User: The target is an RNase H type-1 domain-containing protein from Cyanobacteriota.

Target sequence: MIFNDLPGAEVVLPGLSDLQSGESNTIGALLIAIAATRLTEAGLDIQKYHLVSEPELTLYARLQDERQDAYPHYNALLNRLNSFCNALELNYKYKPSNNALEPGDTYYGKKYNA

Starting antibody Fv, with heavy (HC) and light (LC) chains each numbered sequentially: VH: QVQLQESGPGLVKPSETLSLTCTVSGFSNIVYSWHWVRQAPGKGLEWLGVIFVDLRTHYNTPFTSRLTISVDTSKNQFSLKLSSVTAADTAVYYCARAFYTPFDHWGQGTLVTVSS VL: EIVLTQSPDFQSVTPKEKVTITCRASQSVGNSLHWYQQKPDQSPKLLIKHASTLESGIPSRFSGSGSGTDFTLTINSLEAEDAATYYCQQFRNSIATFGQGTKLEIK

Modelled complex:
């Protein structure tokens, strides 16, 4: 379970857990929906039929209802999401194709230890 | 080819803590939820609880005060501790994996008997 | 908590007959209702996921239908090896529940 240490994991992993439990309208689940294609290409299998169809609009509208600082908070969430996606993509780039991480694999120029 | 294997003592004394470990073989980049399910002799399946990738846990209502599920990511293991056991906790204990909502892989199960 | 109630609890059936097992949920689960087969001394085995999708390797005589609160598992042309206990399961709001089970025996 190597994802817990990636930057932005604190917003991404709760969204994955929400989707896994059948919850698609949480802030976290909406963030996953925003980056679903990017996350899937980076190696996280996202079931797209569980996702809200307009996640950016839904997330922003929801933040507007809940907060006075919706725009800066929306951007902060997207920045954390982007940090996670960037870190994940770098990890995926160094792996042999189609393989999950194994003990001894390299990522970020560093050997993977289980 | 993911495999799940339960391990732990088969006999536990009343009032003590039942402790089991599920070892997961095979890595995947797919994110799963990890579950414990039990089955008393001659009875149906009873879901105990879940741990998610973000380490949140949820427990079946009767077990909220006695059950702890945890994970050791360095060993690809997740564990169950059930405190203050009685004979009613005698069951086969299964670990299982869910991709989204169905449990697509199960361990072989381990019988735990609560007896003096 | 979502309670799943199966019917019947037990059924003795003749080979080659059609068998129907139902599962009723106390609240809507959409199509997130799954079916398992458990033979004596074995772990449960996933048969049908998401109400109607056959799991890989499961014979086509098994089928599932329904949505919301009412679901059906159907075995067309029962085989002797299908003698087992069958469970429905849901997992919503981070809580999973199983039906009480339906035991099928061969006459």
């Amino acid at each position: 379970m190597i994802f817990n240490d990636l930057p932005g994991a604190e917003v991404v992993l709760p969204g994955l857990s929400d989707l896994q439990s059948g919850e698609s309208n949480t802030i976290g689940a909406l963030l996953i929906a925003i980056a679903a294609t990017r996350l899937t290409e980076a190696g996280l299998d996202i079931q797209k039929y569980h996702l809200v169809s307009e996640p950016e609009l839904t997330l922003y509208a929801r933040l507007q209802d809940e907060r006075q600082d919706a725009y800066p908070h929306y951007n902060a969430l997207l920045n954390r999401l982007n940090s996670f996606c960037n870190a994940l993509e770098l990890n995926y780039k160094y792996k042999p194709s189609n393989n999950a991480l194994e003990p001894g694999d390299t990522y970020y120029g560093k050997k993977y230890n289980a | 080819q993911v495999q799940l294997q339960e391990s732990g003592p088969g006999l536990v004394k009343p009032s003590e803590t039942l402790s089991l470990t599920c070892t997961v073989s095979g890595f995947s980049n797919i994110v799963y939820s990890w579950h414990w399910v039990r089955q008393a002799p001659g009875k149906g399946l009873e879901w105990l609880g879940v741990i998610f990738v973000d380490l949140r846990t949820h427990y079946n209502t009767p077990f909220t005060s006695r059950l702890t599920i945890s994970v050791d990511t360095s060993k690809n293991q997740f564990s169950l501790k059930l405190s203050s056991v009685t004979a009613a906790d005698t069951a086969v204990y299964y670990c299982a994996r869910a991709f989204y909502t169905p449990f697509d892989h199960w361990g072989q199960g381990t019988l735990v008997t609560v007896s003096s | 908590e979502i309670v799943l109630t199966q019917s019947p609890d037990f059924q003795s059936v003749t080979p080659k007959e059609k068998v129907t097992i139902t599962c009723r949920a106390s609240q809507s689960v959409g199509n997130s209702l799954h079916w398992y087969q458990q033979k004596p001394d074995q772990s449960p085995k996933l048969l049908i996921k998401h109400a109607s999708t056959l799991e890989s390797g499961i014979p086509s005589r098994f089928s599932g239908s329904g949505s919301g609160t009412d679901f059906t598992l159907t075995i067309n042309s029962l085989e002797a090896e299908d003698a087992a206990t069958y469970y429905c399961q849901q997992f919503r709001n981070s809580i999973a529940t199983f039906g009480q089970g339906t035991k099928l025996e061969i006459k």

Model: Every structure and outcome here is a computed prediction, and none comes from an experiment.

User: HC Tyr100 lies against target Leu19, Gln20, Gln47 and His50 and hydrogen-bonds to Gln47's backbone. With asparagine in its place, does the mutant bind less well than the starting design?

Model: Yes, it is predicted to bind far less well. No reliable pose emerges, but asparagine is probably too small to cover the ring's footprint.

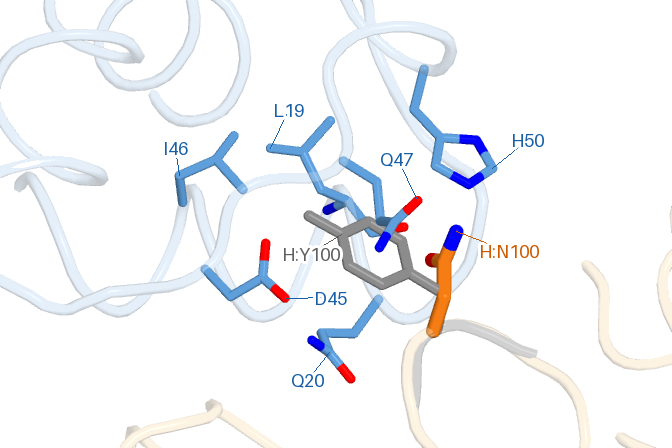
Asparagine (orange) in place of HC Tyr100 (gray), overlaid on the earlier pose, with target Leu19, Gln20 and Gln47 (blue). In every panel, a dashed line is a polar contact in that particular model; the description keeps to bonds found in a majority of the models.

User: Take arginine in place of HC Phe52, which touches target Ser17, Gln20 and Ser21, plus threonine in place of that same HC Tyr100. Does this mutant retain less affinity?

Model: Yes, it is predicted to retain less. Its pose is uncertain. Losing aromatic packing may hurt, but the two mutations' effects cannot be separated.

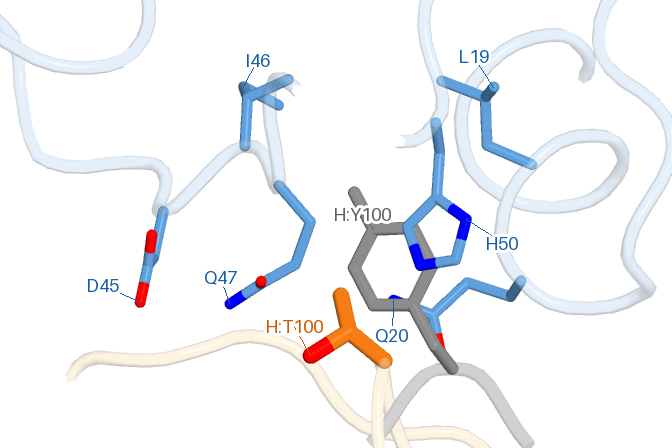
Threonine in place of HC Tyr100, overlaid on the earlier pose, with target Leu19, Gln20 and Gln47.

User: HC Asp54 touches target Leu13 and Pro14 and hydrogen-bonds to Ser17. Is the effect of lysine in its place positive, negative or null?

Model: Strongly negative for predicted affinity, with no dependable pose. A long, positive side chain probably cannot reproduce aspartate's short bond to target Ser17.

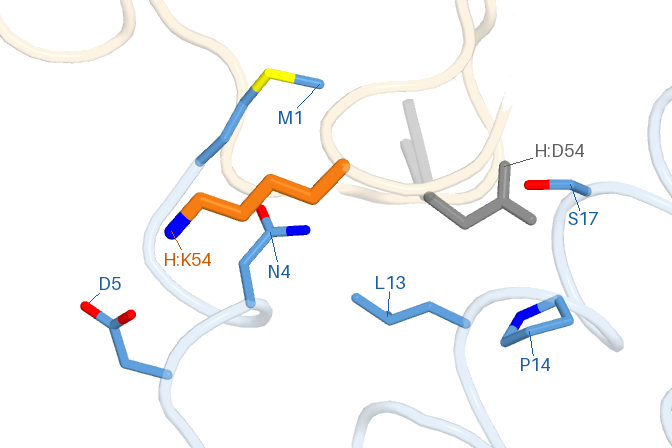
Lysine in place of HC Asp54, overlaid on the earlier pose, with target Leu13, Pro14 and Ser17.

User: Consider leucine in place of HC Ile30, which grazes target Asp45, and tyrosine in place of HC Phe52, against target Ser17, Gln20 and Ser21. Does this mutant bind less well?

Model: No, it is modelled to bind about as well, so the start remains the running best. HC Leu30 reaches target Phe3, Leu16 and Leu44, and its backbone bonds to Gln20. HC Tyr52 keeps phenylalanine's partners, while HC Val53 loses target Leu13. The added contacts bring no evident benefit.

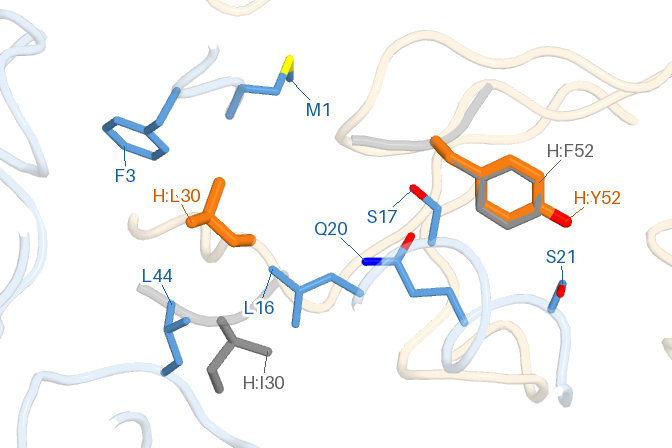
Leucine in place of HC Ile30 and tyrosine in place of HC Phe52, with the old binder overlaid on the new pose beside target Phe3, Leu16 and Gln20.

User: HC Phe99 rests on target Asp45 and Gln47, and LC Ser94 skims target Ser21. With tyrosine in place of Phe99 and lysine in place of Ser94, is less affinity retained?

Model: No, predicted affinity is far higher, and both mutations enter the running best. HC Tyr99 keeps its packing and hydrogen-bonds to both partners. LC Lys94 touches target Ser17, forms a salt bridge with Asp18 and bonds through its backbone to Ser21. The pose shifts, rearranging several HC contacts. The new polar bonds plausibly help, though neither mutation can take sole credit.

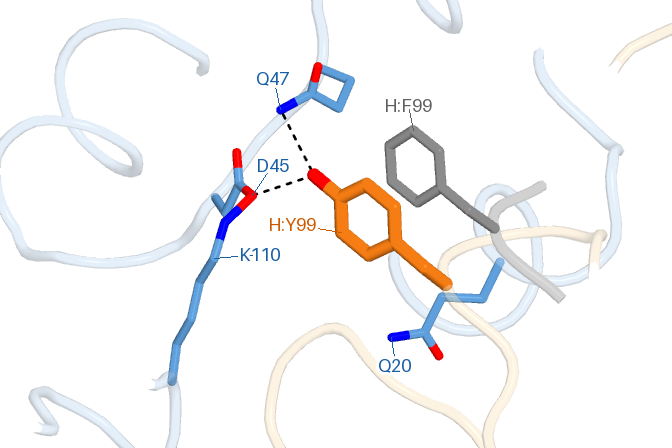
Tyrosine in place of HC Phe99, with target Asp45 and Gln47.

User: LC Asn31 hydrogen-bonds to target Tyr49. How does isoleucine in its place affect affinity?

Model: The computed effect is about null, so asparagine stays. Isoleucine makes no lasting target contact, suggesting that the bond contributes little.

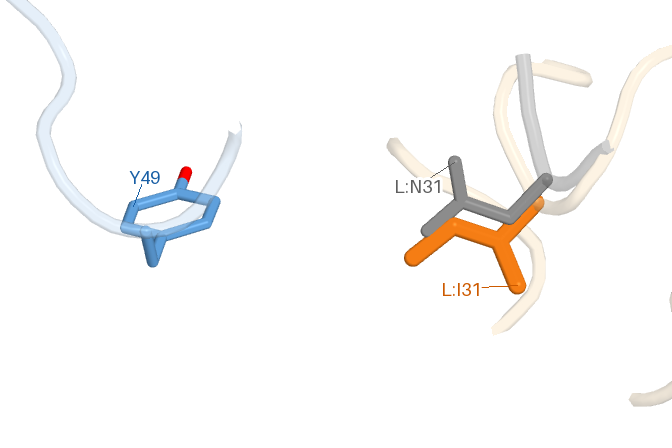
Isoleucine in place of LC Asn31, with target Tyr49.

User: HC Asn29 now touches target Met1, and HC Tyr99 bonds to target Asp45 and Gln47. With valine in place of Asn29 and glutamine in place of Tyr99, is binding weaker than in the running best?

Model: Yes, predicted binding is weaker. HC Val29 only brushes target Gly43, and HC Gln99 hardly reaches target Asp45 and Gln47. The pose moves, and HC Tyr100 loses a bond to target Asp45's backbone. Removing the ring and hydroxyl is a likely cause, though valine may contribute.

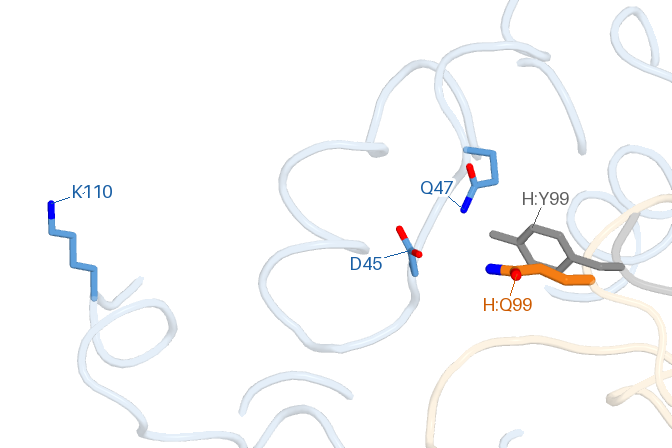
Glutamine in place of HC Tyr99, with target Asp45 and Gln47.

User: HC Ile30 now sits against target Phe3 and Leu44. Does a mutant with just leucine in its place retain less affinity?

Model: No, it is expected to retain about the same, and isoleucine stays. Leucine keeps both partners, adding target Leu16 and a bond from its own backbone to Gln20. Either hydrophobic side chain seems adequate for this patch.

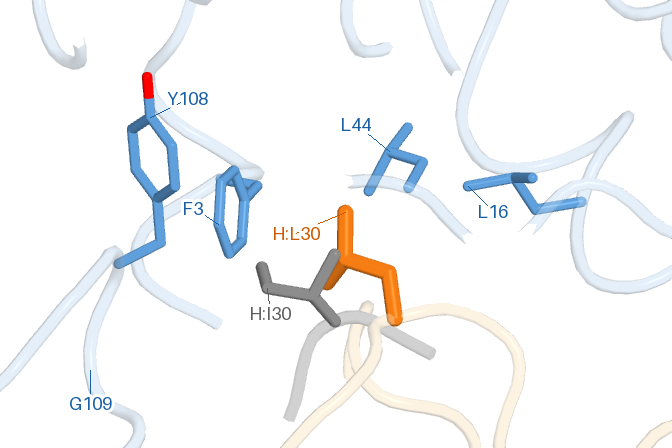
Leucine in place of HC Ile30, with target Phe3, Leu16 and Leu44.

User: HC Phe52 now contacts target Ser17 and Gln20. Is the effect of leucine in its place positive, negative or null?

Model: Positive for predicted affinity, and leucine joins the running best. It touches target Ser17, Gln20 and Ser21. The pose adjusts, bringing HC Ser33 against target Gln20 and HC Val53 against target Leu16 and Ser17, while some packing on target Asp45 and Pro14 goes. A smaller nonpolar side chain may let the loop settle against this helix better than a ring does.

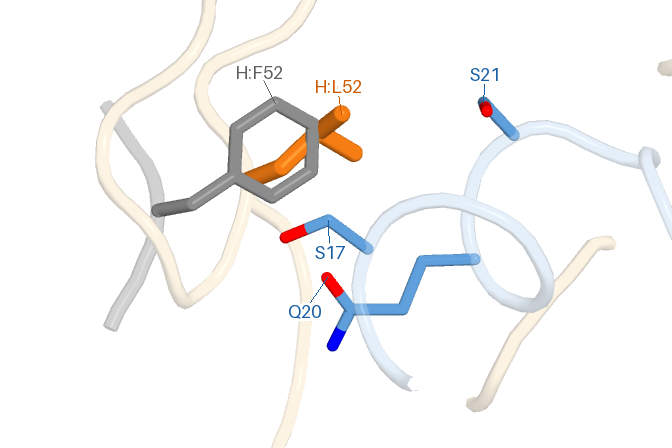
Leucine in place of HC Phe52, with target Ser17, Gln20 and Ser21.

User: LC Lys94 now lies against target Glu23 and shares a backbone-to-backbone bond with Ser21. With glutamine in its place, does the mutant bind less well?

Model: Yes, less well in the prediction, although glutamine keeps both contacts and adds a hydrogen bond to target Glu23. Lysine's positive charge probably suits this acidic neighbourhood better.

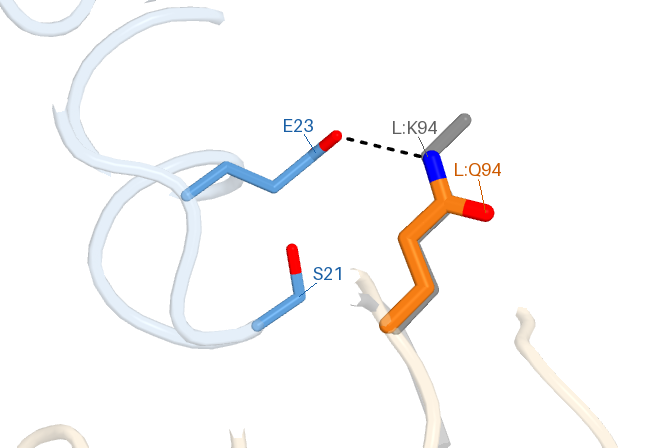
Glutamine in place of LC Lys94, with target Ser21 and Glu23.

User: LC His50 hydrogen-bonds to target Gln47 and touches Tyr49. Does tyrosine in its place leave less affinity?

Model: Yes, computed affinity falls. Tyrosine lies against target Gln47, Tyr49 and His50 but lacks the hydrogen bond. The smaller histidine ring may position its polar atoms better.

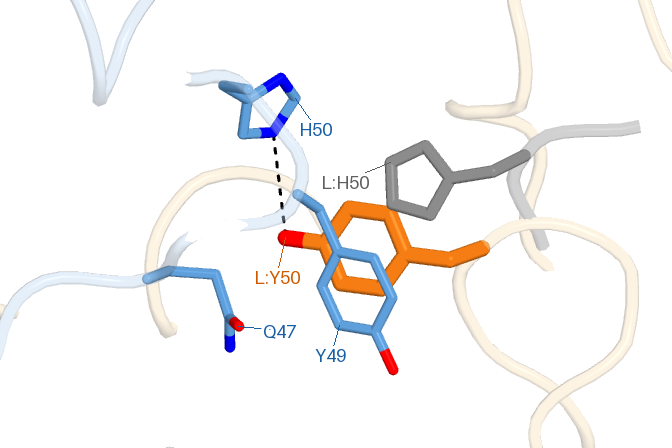
Tyrosine in place of LC His50, with target Gln47, Tyr49 and His50.

User: LC Ser32 touches target His50. What is the effect on affinity of tyrosine in its place?

Model: The predicted effect is positive, making this the running best. Tyrosine spans target Gly22 and His50. As the pose shifts, HC Ile30 meets target Asp45, HC Leu55 meets target Tyr108, and LC Asn93 gains a backbone bond with target Ser21. The ring likely fills space that serine leaves empty.

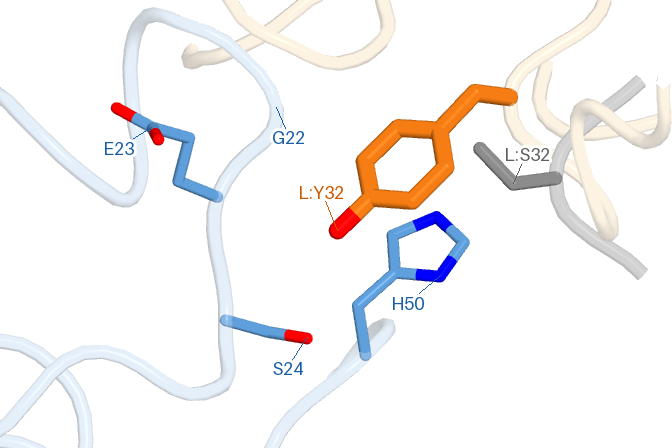
Tyrosine in place of LC Ser32, with target Gly22 and His50.

User: HC Ser28 makes only glancing contact with target Leu101. With arginine in its place, does the mutant bind less well?

Model: No, modelled binding is about equal, so serine stays. Arginine reaches target Tyr107, but the pose changes and HC Leu55 loses target Tyr108. The gain and loss may cancel.

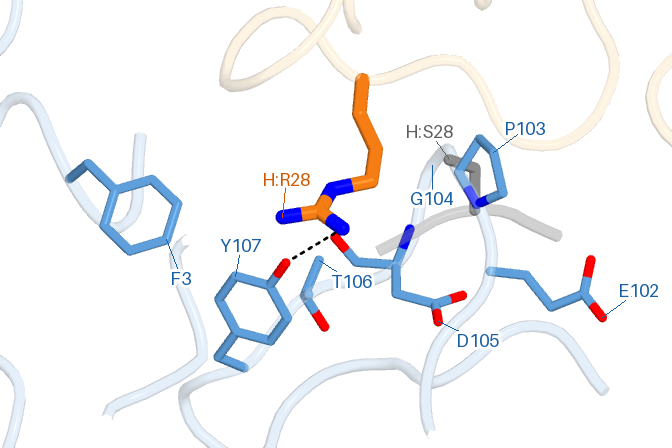
Arginine in place of HC Ser28, with the old binder overlaid on the new pose beside target Phe3 and Tyr107.

User: LC Tyr32 rests against target Gly22 and His50. With glutamine in its place, does the mutant retain less affinity?

Model: Yes, it is predicted to retain less. Glutamine hydrogen-bonds to target His50, but in the altered pose LC His50 loses its own bond to that residue. LC Asn93 also loses its bond to target Gly22, and HC Leu55 leaves target Tyr108. The ring's bulk seems worth more than a new polar contact.

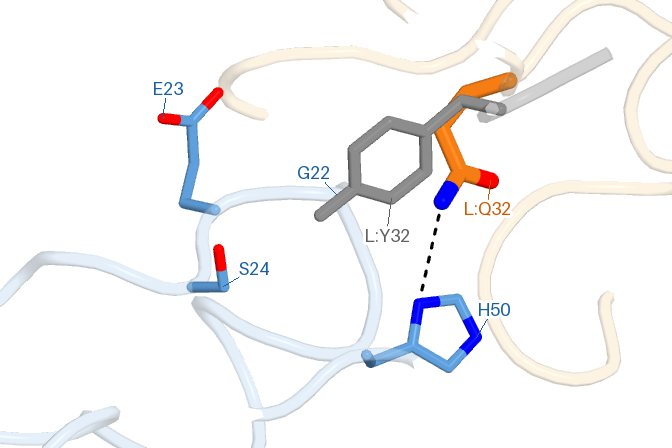
Glutamine in place of LC Tyr32, with target Gly22 and His50.

User: HC Val31 nestles against target Phe3 and Leu44. Is the effect of phenylalanine in its place positive, negative or null?

Model: Strongly negative for computed affinity. Phenylalanine touches target Leu44 and Asp45, its backbone bonds to Gln20, and HC Ile30 trades target Asp45 for Phe3. The ring may be too bulky here, but the contacts alone do not explain so large a drop.

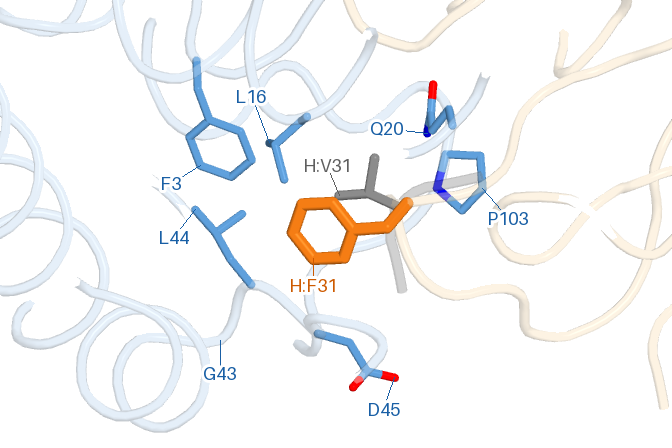
Phenylalanine in place of HC Val31, with target Phe3, Leu44 and Asp45.

User: Which design ranks best overall, and what does this target want from a binder?

Model: The best carries HC Leu52, HC Tyr99, LC Tyr32 and LC Lys94. It is predicted to bind far better than the start, with a confidently modelled interface.

Its sequence: VH: QVQLQESGPGLVKPSETLSLTCTVSGFSNIVYSWHWVRQAPGKGLEWLGVILVDLRTHYNTPFTSRLTISVDTSKNQFSLKLSSVTAADTAVYYCARAYYTPFDHWGQGTLVTVSS VL: EIVLTQSPDFQSVTPKEKVTITCRASQSVGNYLHWYQQKPDQSPKLLIKHASTLESGIPSRFSGSGSGTDFTLTINSLEAEDAATYYCQQFRNKIATFGQGTKLEIK

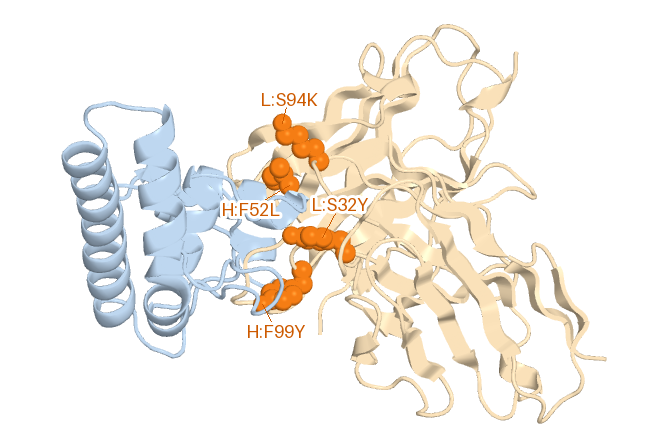
The whole final complex, with the target pale blue, the binder pale orange and side chains that differ from the start as orange spheres.

The predictions favor tyrosines at HC 99 and 100, offering rings and hydrogen bonds to the target loop from Asp45 to Gln47, though the evidence for HC 99 comes from paired mutations. Along the target helix from Leu13 to Ser21, they favor leucine over phenylalanine at HC 52 and a short hydrogen-bonding aspartate at HC 54. The untested HC Arg56 pairs with target Asp18. The target's Phe3 and Leu44 patch suits a compact valine at HC 31.

On the LC, they favor tyrosine at 32 and histidine at 50 beside target His50, and a positive lysine at 94 near target Glu23. HC 28, HC 30 and LC 31 tolerate the substitutions tried.

They argue against small polar residues at HC 100, lysine at HC 54, a bulky ring at HC 31, tyrosine at LC 50 and glutamine at LC 32 or 94. An added contact or hydrogen bond does not by itself mean better predicted binding.